# Editing a nanobody against an SCP2 domain-containing protein

The target is an SCP2 domain-containing protein from Bilateria, possibly just one domain of it.

Target sequence: MAQPKDFRVSVLFEILEGQLKQSGKPFVDKVKGTFCFKIKKDGKMGVWVVDMKNGSGSVKYDPKGKAEVTITIDDEDFIKLLTNELNPQQAFFQGKMKLAGNLGLAMRMKALESQLRPKL

Starting nanobody, numbered sequentially rather than by an antibody scheme: QVQLQESGGGLVQAGGSLRLSCAASGTIFSIYAYGWYRQAPGKQREWVAGIFNGGSTYYADFVKGRFTISRDNAKNTVFLQMNSLKPEDTAVYYCNRKDTIDPDAEDPWGKGTQVTVSS

Structure prediction before any mutation:
Amino acid sequence: MAQPKDFRVSVLFEILEGQLKQSGKPFVDKVKGTFCFKIKKDGKMGVWVVDMKNGSGSVKYDPKGKAEVTITIDDEDFIKLLTNELNPQQAFFQGKMKLAGNLGLAMRMKALESQLRPKL
Amino acid sequence: QVQLQESGGGLVQAGGSLRLSCAASGTIFSIYAYGWYRQAPGKQREWVAGIFNGGSTYYADFVKGRFTISRDNAKNTVFLQMNSLKPEDTAVYYCNRKDTIDPDAEDPWGKGTQVTVSS
């Protein structure tokens, strides 16, 4: 069973969760959507649900999670998106990122980018 | 079954133009995104251009304004207008439907159309 520690991106979701607990309302007001991140690494898949629609928002590791937008991407490629080493539209068309659901909400994903940036 | 059929390829001299078409059947055309890709012999398939269901378009850097992707929802067809063609553009060109509805669905491919640009 895949665990959060199996993925490099888990620390980025922890950072986001902390920021939402501290001051999530402005992000919720800006985004107004829910996102399911399916992260792949070494044949395993981790699933995070990010709620930027309700209350002050939340982040939950939930292997059965669902949302208005589903993003599927390799662990390393997700980090490249957040460091601007990989363009989101190019990643989508190159098949590095699968995107399904409300595409308008997906375009507002930029609001999450600064909160998920690697600290190292 | 989703079927994508490319057409419009052929032999053209450098500096010339071609218009590729990708006719889609077995699918609700208007709700999906589509991309054009190409593969030269001995090389990996590479992305050329993409268009979302809302009409927004995106291009690989090498296109440099020479190609234009478009779609006609009434004809269930995606187009690639290719101008100022170079010998380097010689490849088999493929259409791909990006499934933006079902996160578990595969992205079906067309069978390809050959473009050959002579110097």

Every structure and binding verdict here comes from computation, not from experiment.

## 1. I51L + T100Y

Predicted gain, loss or no change from I51L + T100Y? The binder's I51 only grazes target F93, while T100 in CDR3 rests against target F92 and L103 and forms a backbone hydrogen bond with G101.

A large loss. Y100 keeps only the L103 contact, and nearby CDR3 backbone bonds to target K98 disappear. Tyrosine may be too bulky to let the loop lie close, though I51L could contribute.

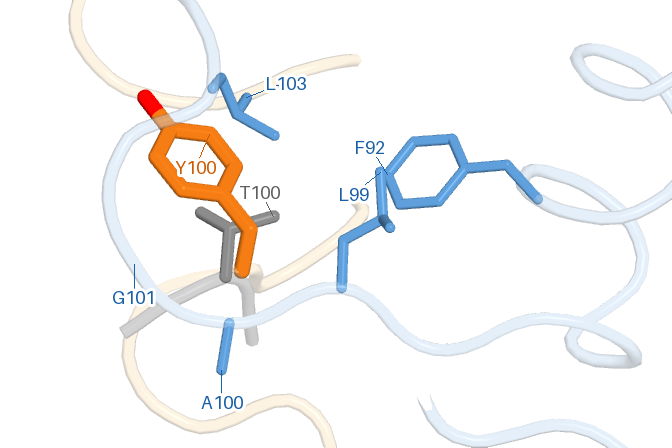
T100Y near target F92, G101 and L103, with the old side chain gray, the new one orange and target residues blue. The close-ups each come from a single predicted structure, whose polar contacts are dashed; only those that persist from model to model count as bonds in the text.

## 2. Y34F + G50R

Is Y34F + G50R likely to improve, impair or maintain binding? The binder's Y34 in CDR1 and G50 in CDR2 both just brush target F93.

Likely to impair it severely. No reliable binding arrangement emerges. A long, charged arginine could crowd the target's phenylalanine where glycine leaves room, but the lost tyrosine hydroxyl may matter too.

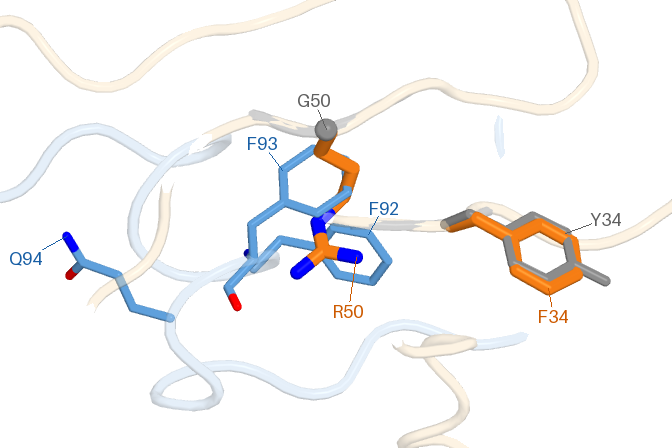
G50R and Y34F laid onto the earlier pose, near target F92, F93 and Q94.

## 3. G55D + I101E + A105G

Tighter or looser predicted binding after G55D + I101E + A105G? The binder's G55 has no lasting target contact, I101 skims target A100 and G101, and the backbone of A105 hydrogen-bonds to target K98.

Tighter, so this becomes the working design. G105 keeps that bond, while D55 and E101 contribute little direct contact. The contacts don't explain the gain; extra negative charge may suit the lysine-rich target, or glycine may relax the loop.

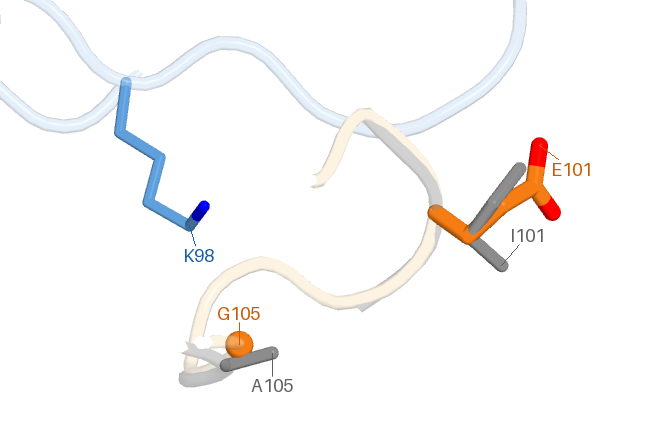
A105G and I101E, shown with target K98.

## 4. Y34A + P103D

Should we expect Y34A + P103D to keep, gain or lose binding? The binder's Y34 lies at the edge of target F93, and P103 in CDR3 sits against target T70 and A100.

Expect a heavy loss. D103 finds no steady partner, the nanobody shifts, and its T100 leaves target F92. Aspartate may replace proline's nonpolar contact poorly, and removing the tyrosine ring could unsettle the binder itself.

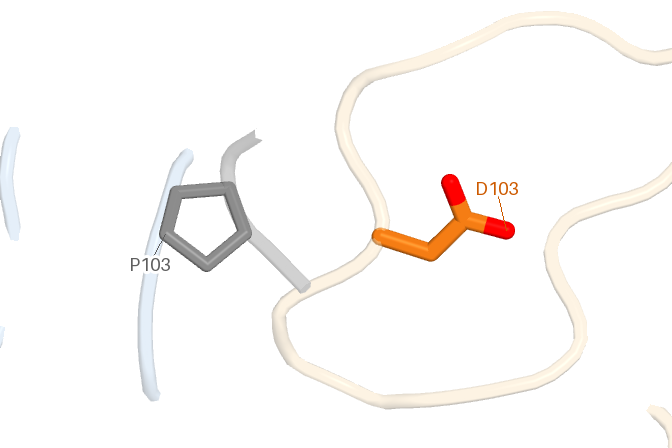
P103D with the old binder laid onto the new pose, and no target residue near enough to draw.

## 5. N53P + G105A

True or false: N53P + G105A changes predicted binding very little. The binder's N53 in CDR2 lightly touches target L103, and G105 has its backbone bond to target K98.

False; it deteriorates. P53 settles against target L103, but A105 loses the bond, and the salt bridge from binder D107 to target K98 breaks. Alanine made that backbone bond in the starting design, so its methyl group alone is an unconvincing explanation.

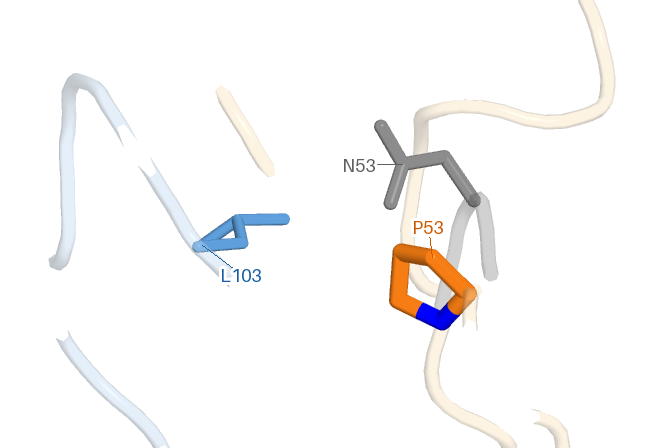
N53P beside target L103.

## 6. E101P + P103E

Does the model give a gain, a loss or no change for E101P + P103E? The binder's E101 grazes target A100, and P103 leans on target T70 and A100.

A large loss. E103 has no stable contact, and binder T100 loses both target F92 and its bond to G101. Moving the proline, which restricts backbone shape, probably bends CDR3 away from a good fit.

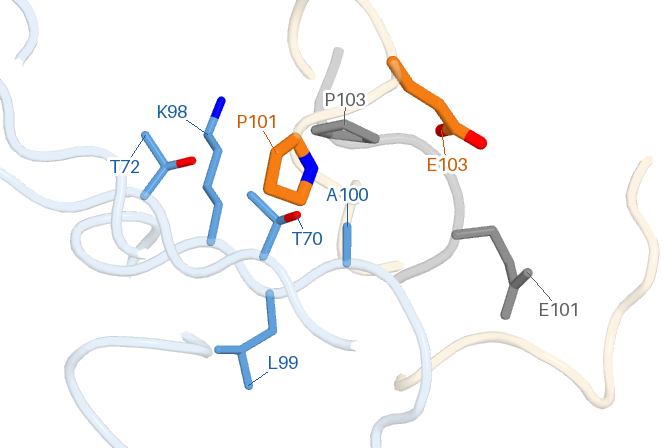
P103E and E101P near target T70, K98 and A100, with the old binder laid onto the new pose.

## 7. I51M + T100D + G105N

Would I51M + T100D + G105N likely improve, impair or maintain binding? The binder's I51 is marginal to target F93, T100 meets target F92, G101 and L103, and G105 bonds to target K98.

Likely impair it, and greatly. The prediction cannot settle on a complex. Aspartate puts a charge into a greasy patch, a plausible cost, though the other substitutions may share responsibility.

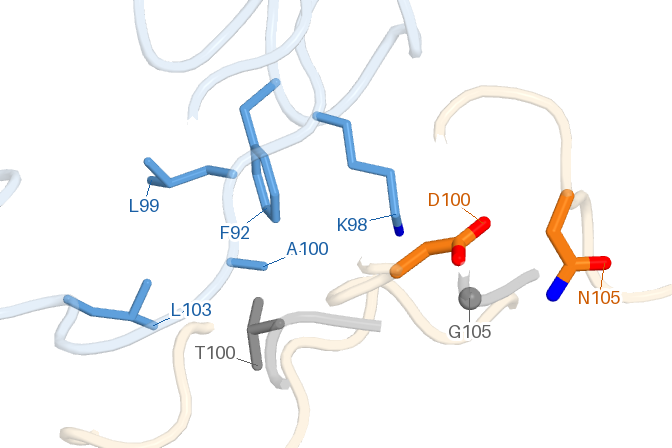
T100D and G105N laid onto the earlier pose, near target F92, K98 and L103.

## 8. F52L + G105E

Is modelled binding tighter or looser with F52L + G105E? The binder's F52 in CDR2 nestles against target F92, F93 and L103, while G105 holds target K98 through its backbone.

Much looser. L52 retains only F93, E105 has no lasting contact, and binder D107 loses its salt bridge. Glutamate might seem a natural partner for target K98, but here it may disturb the loop that reaches the lysine.

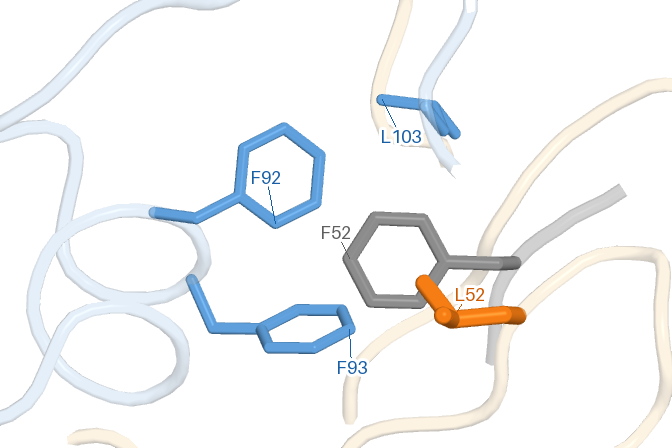
F52L beside target F92, F93 and L103.

## 9. K98L + P103I

Is K98L + P103I expected to keep, gain or lose binding? The binder's own K98, in CDR3, lies along target F92 and F93, and P103 touches target T70 and A100.

Expected to lose a great deal, with no dependable pose. Lysine offers aromatic rings a long, flexible chain and a positive tip, which leucine may not replace. Isoleucine also removes proline's backbone constraint.

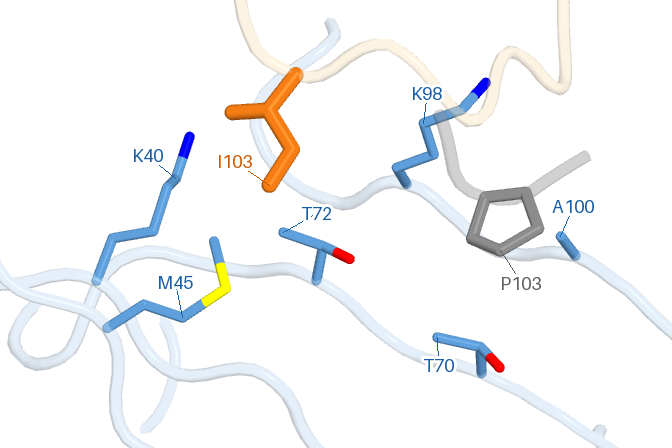
P103I laid onto the earlier pose, near target T70, T72, K98 and A100.

## 10. Y34I + D102G

True or false: Y34I + D102G leaves predicted binding about the same. The binder's Y34 skims target F93, and D102 in CDR3 skims target K98 and A100.

False; it deteriorates sharply. Both new residues remain peripheral, yet binder P103 comes off target T70 and A100, and G105 loses its bond to target K98. The original residues may support the loop's shape more than they grip the target.

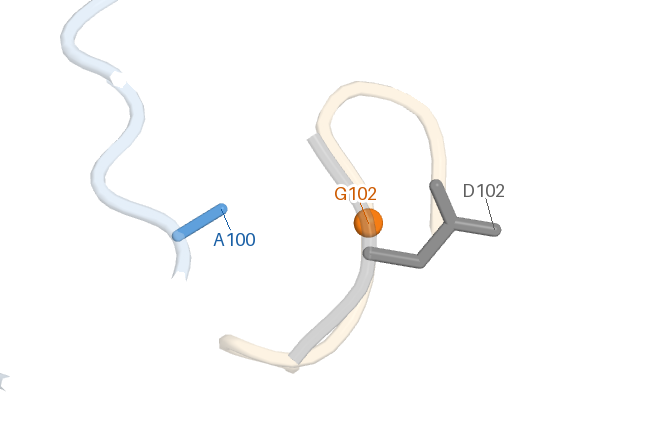
D102G beside target A100.

## 11. F52I + N53F + P103W

Computed gain, loss or no change from F52I + N53F + P103W? The binder's F52 covers target F92, F93 and L103, N53 brushes that same leucine, and P103 meets target T70 and A100.

A large loss. The model finds no convincing way to dock this variant. Two new bulky rings may simply not fit, although the three effects cannot be separated.

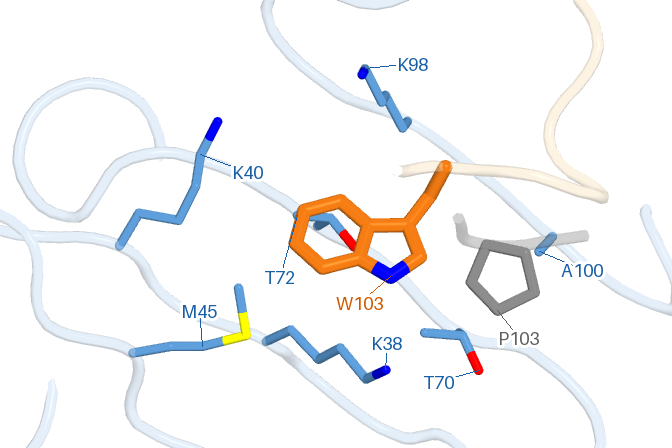
P103W among target K38, T70, K98 and A100.

## 12. P103E + D104Y

Is P103E + D104Y likely to improve, impair or maintain binding? The binder's P103 rests on target T70 and A100, and D104 now only grazes target K98.

Likely to maintain it, so the working design stays. E103 keeps the T70 contact and forms a salt bridge with target K38, to which Y104 also hydrogen-bonds. These polar interactions seem to compensate for the missing proline.

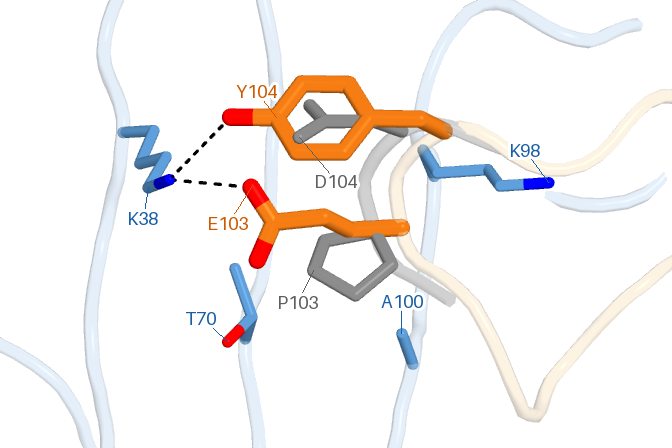
P103E and D104Y near target K38, T70, K98 and A100.

## 13. Y34Q + Y58E + T100V

Tighter or looser in the prediction after Y34Q + Y58E + T100V? The binder's Y34 borders target F93, Y58 in CDR2 lies against target Q89, and T100 engages target F92, G101 and L103.

Far looser. E58 still reaches Q89, but V100 keeps only F92, and CDR3 backbone bonds to target K98 vanish. Valine is nearly threonine's shape, hinting that the hydroxyl matters, though both lost tyrosines cloud that inference.

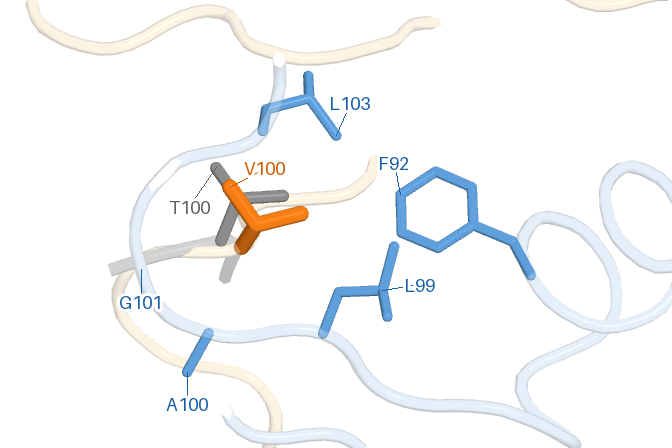
T100V near target F92, G101 and L103.

## 14. G50I + K98Y

Do we expect G50I + K98Y to keep, gain or lose binding? The binder's G50 sits just within reach of target F93, and its K98 presses against target F92 and F93.

We expect a severe loss, and no trustworthy complex forms. Both substitutions add bulk around target F93, probably filling space that its ring needs.

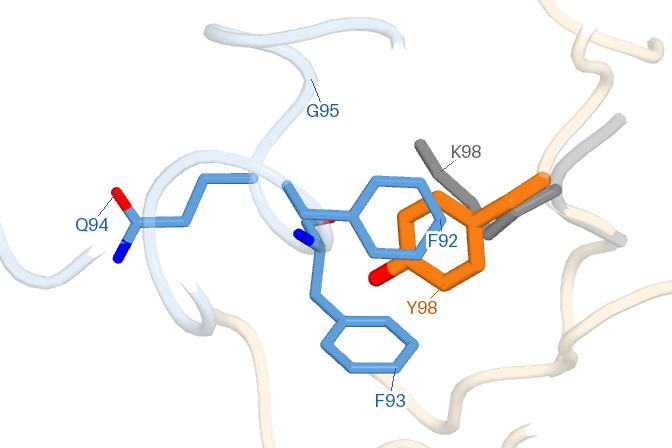
K98Y laid onto the earlier pose, near target F92, F93, Q94 and G95.

## 15. F52G + G54D

True or false: F52G + G54D hardly alters predicted binding. The binder's F52 contacts target F92, F93 and L103, while G54 in CDR2 has no steady partner.

False; it improves, and this becomes the working design. G52 gives up nearly all contact, but D54 meets target N102 and hydrogen-bonds to the backbone of G104. Binder N53 gains bonds to the backbone of target G101 and L103.

Removing the ring may let CDR2 approach these exposed backbone groups, which suit short polar side chains. That apparently outweighs some lost CDR3 contacts, though neither substitution is tested alone.

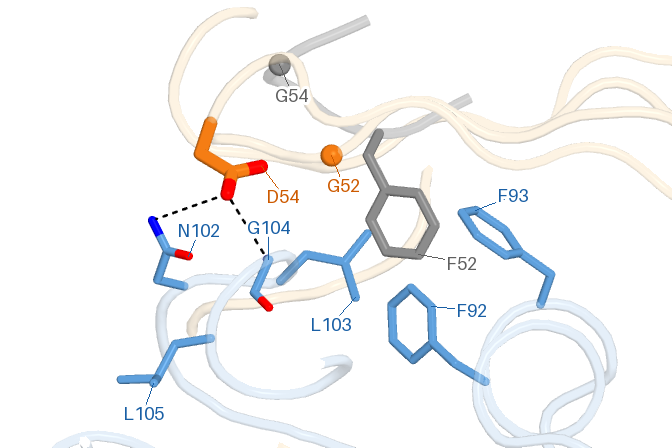
F52G and G54D near target F92, F93, N102, L103 and G104.

## 16. Y34K + D54E + D99Y

Predicted gain, loss or no change from Y34K + D54E + D99Y? The binder's Y34 grazes target F93, D54 holds target N102 and G104, and D99 in CDR3 brushes target F92 and L99.

A large loss. Y99 makes extensive contacts from target L99 to L103, but the pose shifts, and the backbone bonds made by binder residues 53 and 54 disappear. Tyrosine may displace CDR2, or glutamate may be too long for aspartate's niche.

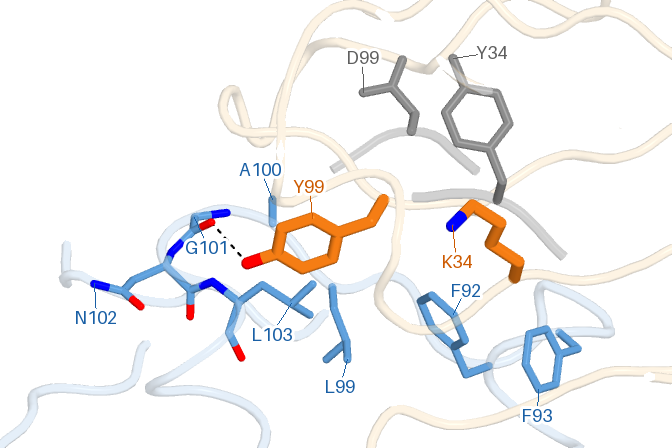
D99Y and Y34K near target F92, F93 and the stretch from L99 to L103.

## 17. T57L + D99N

Is T57L + D99N likely to improve, impair or maintain binding? The binder's T57 in CDR2 has no regular target contact, and D99 only skims target F92 and L99.

Likely to improve it, and both substitutions are carried forward. Contacts at these positions are unchanged, so they don't explain the gain. Removing a charge beside nonpolar residues might help.

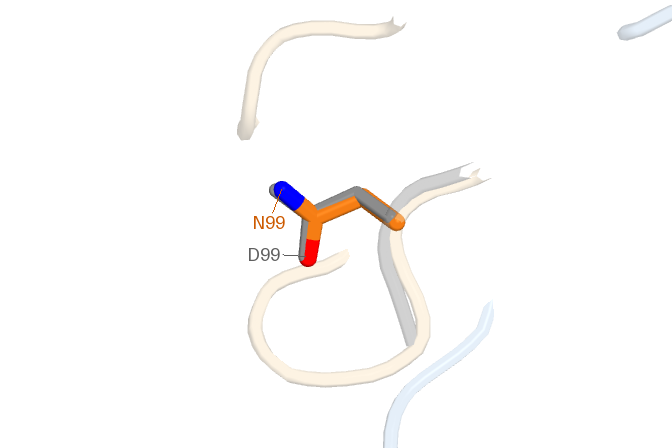
D99N, with no target residue close enough to draw.

## 18. N53P + P103E

Should predicted binding be tighter or looser after N53P + P103E? The binder's N53 bonds to the backbone of target G101 and L103, and P103 now lies against target K98, L99 and A100.

Much looser. E103 bonds to target K38 and T70, but the pose shifts and binder D54 loses its hold. Proline cannot supply asparagine's hydrogen bonds, so the CDR2 network probably unravels.

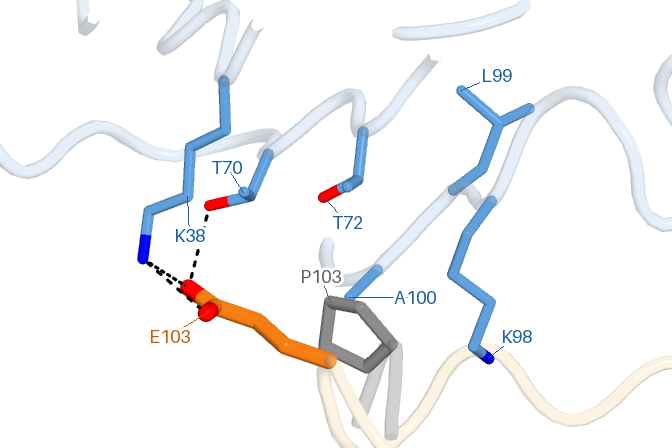
P103E near target K38, T70, K98 and A100.

## What the predictions favor

The best design is variant 17, carrying F52G + G54D + G55D + T57L + D99N + I101E + A105G. It is predicted to bind far better than the start, with a confidently modelled interface.

Final sequence: QVQLQESGGGLVQAGGSLRLSCAASGTIFSIYAYGWYRQAPGKQREWVAGIGNDDSLYYADFVKGRFTISRDNAKNTVFLQMNSLKPEDTAVYYCNRKNTEDPDGEDPWGKGTQVTVSS

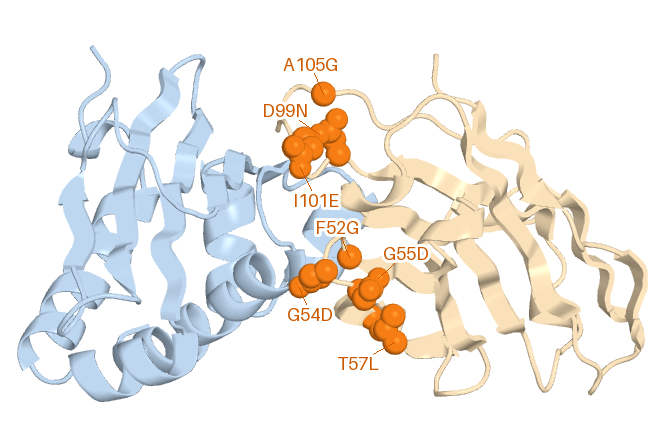
The final complex, with the target pale blue, the binder pale orange and side chains that differ from the start as orange spheres.

Around the target's helical Q89, Q90, F92 and F93, the predictions favor aromatic binder residues at Y37, W47 and Y58, a small A33 and the long chain of K98. Along target G101 to G104, they favor short hydrogen-bonding side chains, N53 and D54, with glycine at 52.

The target's K98 to G101 stretch is held by the binder's CDR3. T100 pairs backbone to backbone with target G101, P103 covers the strand, and acidic D107 meets target K98. Glycine at 105 accompanies the better designs, and glutamate at 103 is tolerated only in the variant with Y104.

The predictions discourage bulk at binder position 50, proline at 53, and replacing Y34, K98 or T100, although each of these was tested only alongside other substitutions. Above all, they disfavor new contacts that come at the expense of the backbone bonds holding the loops against the target.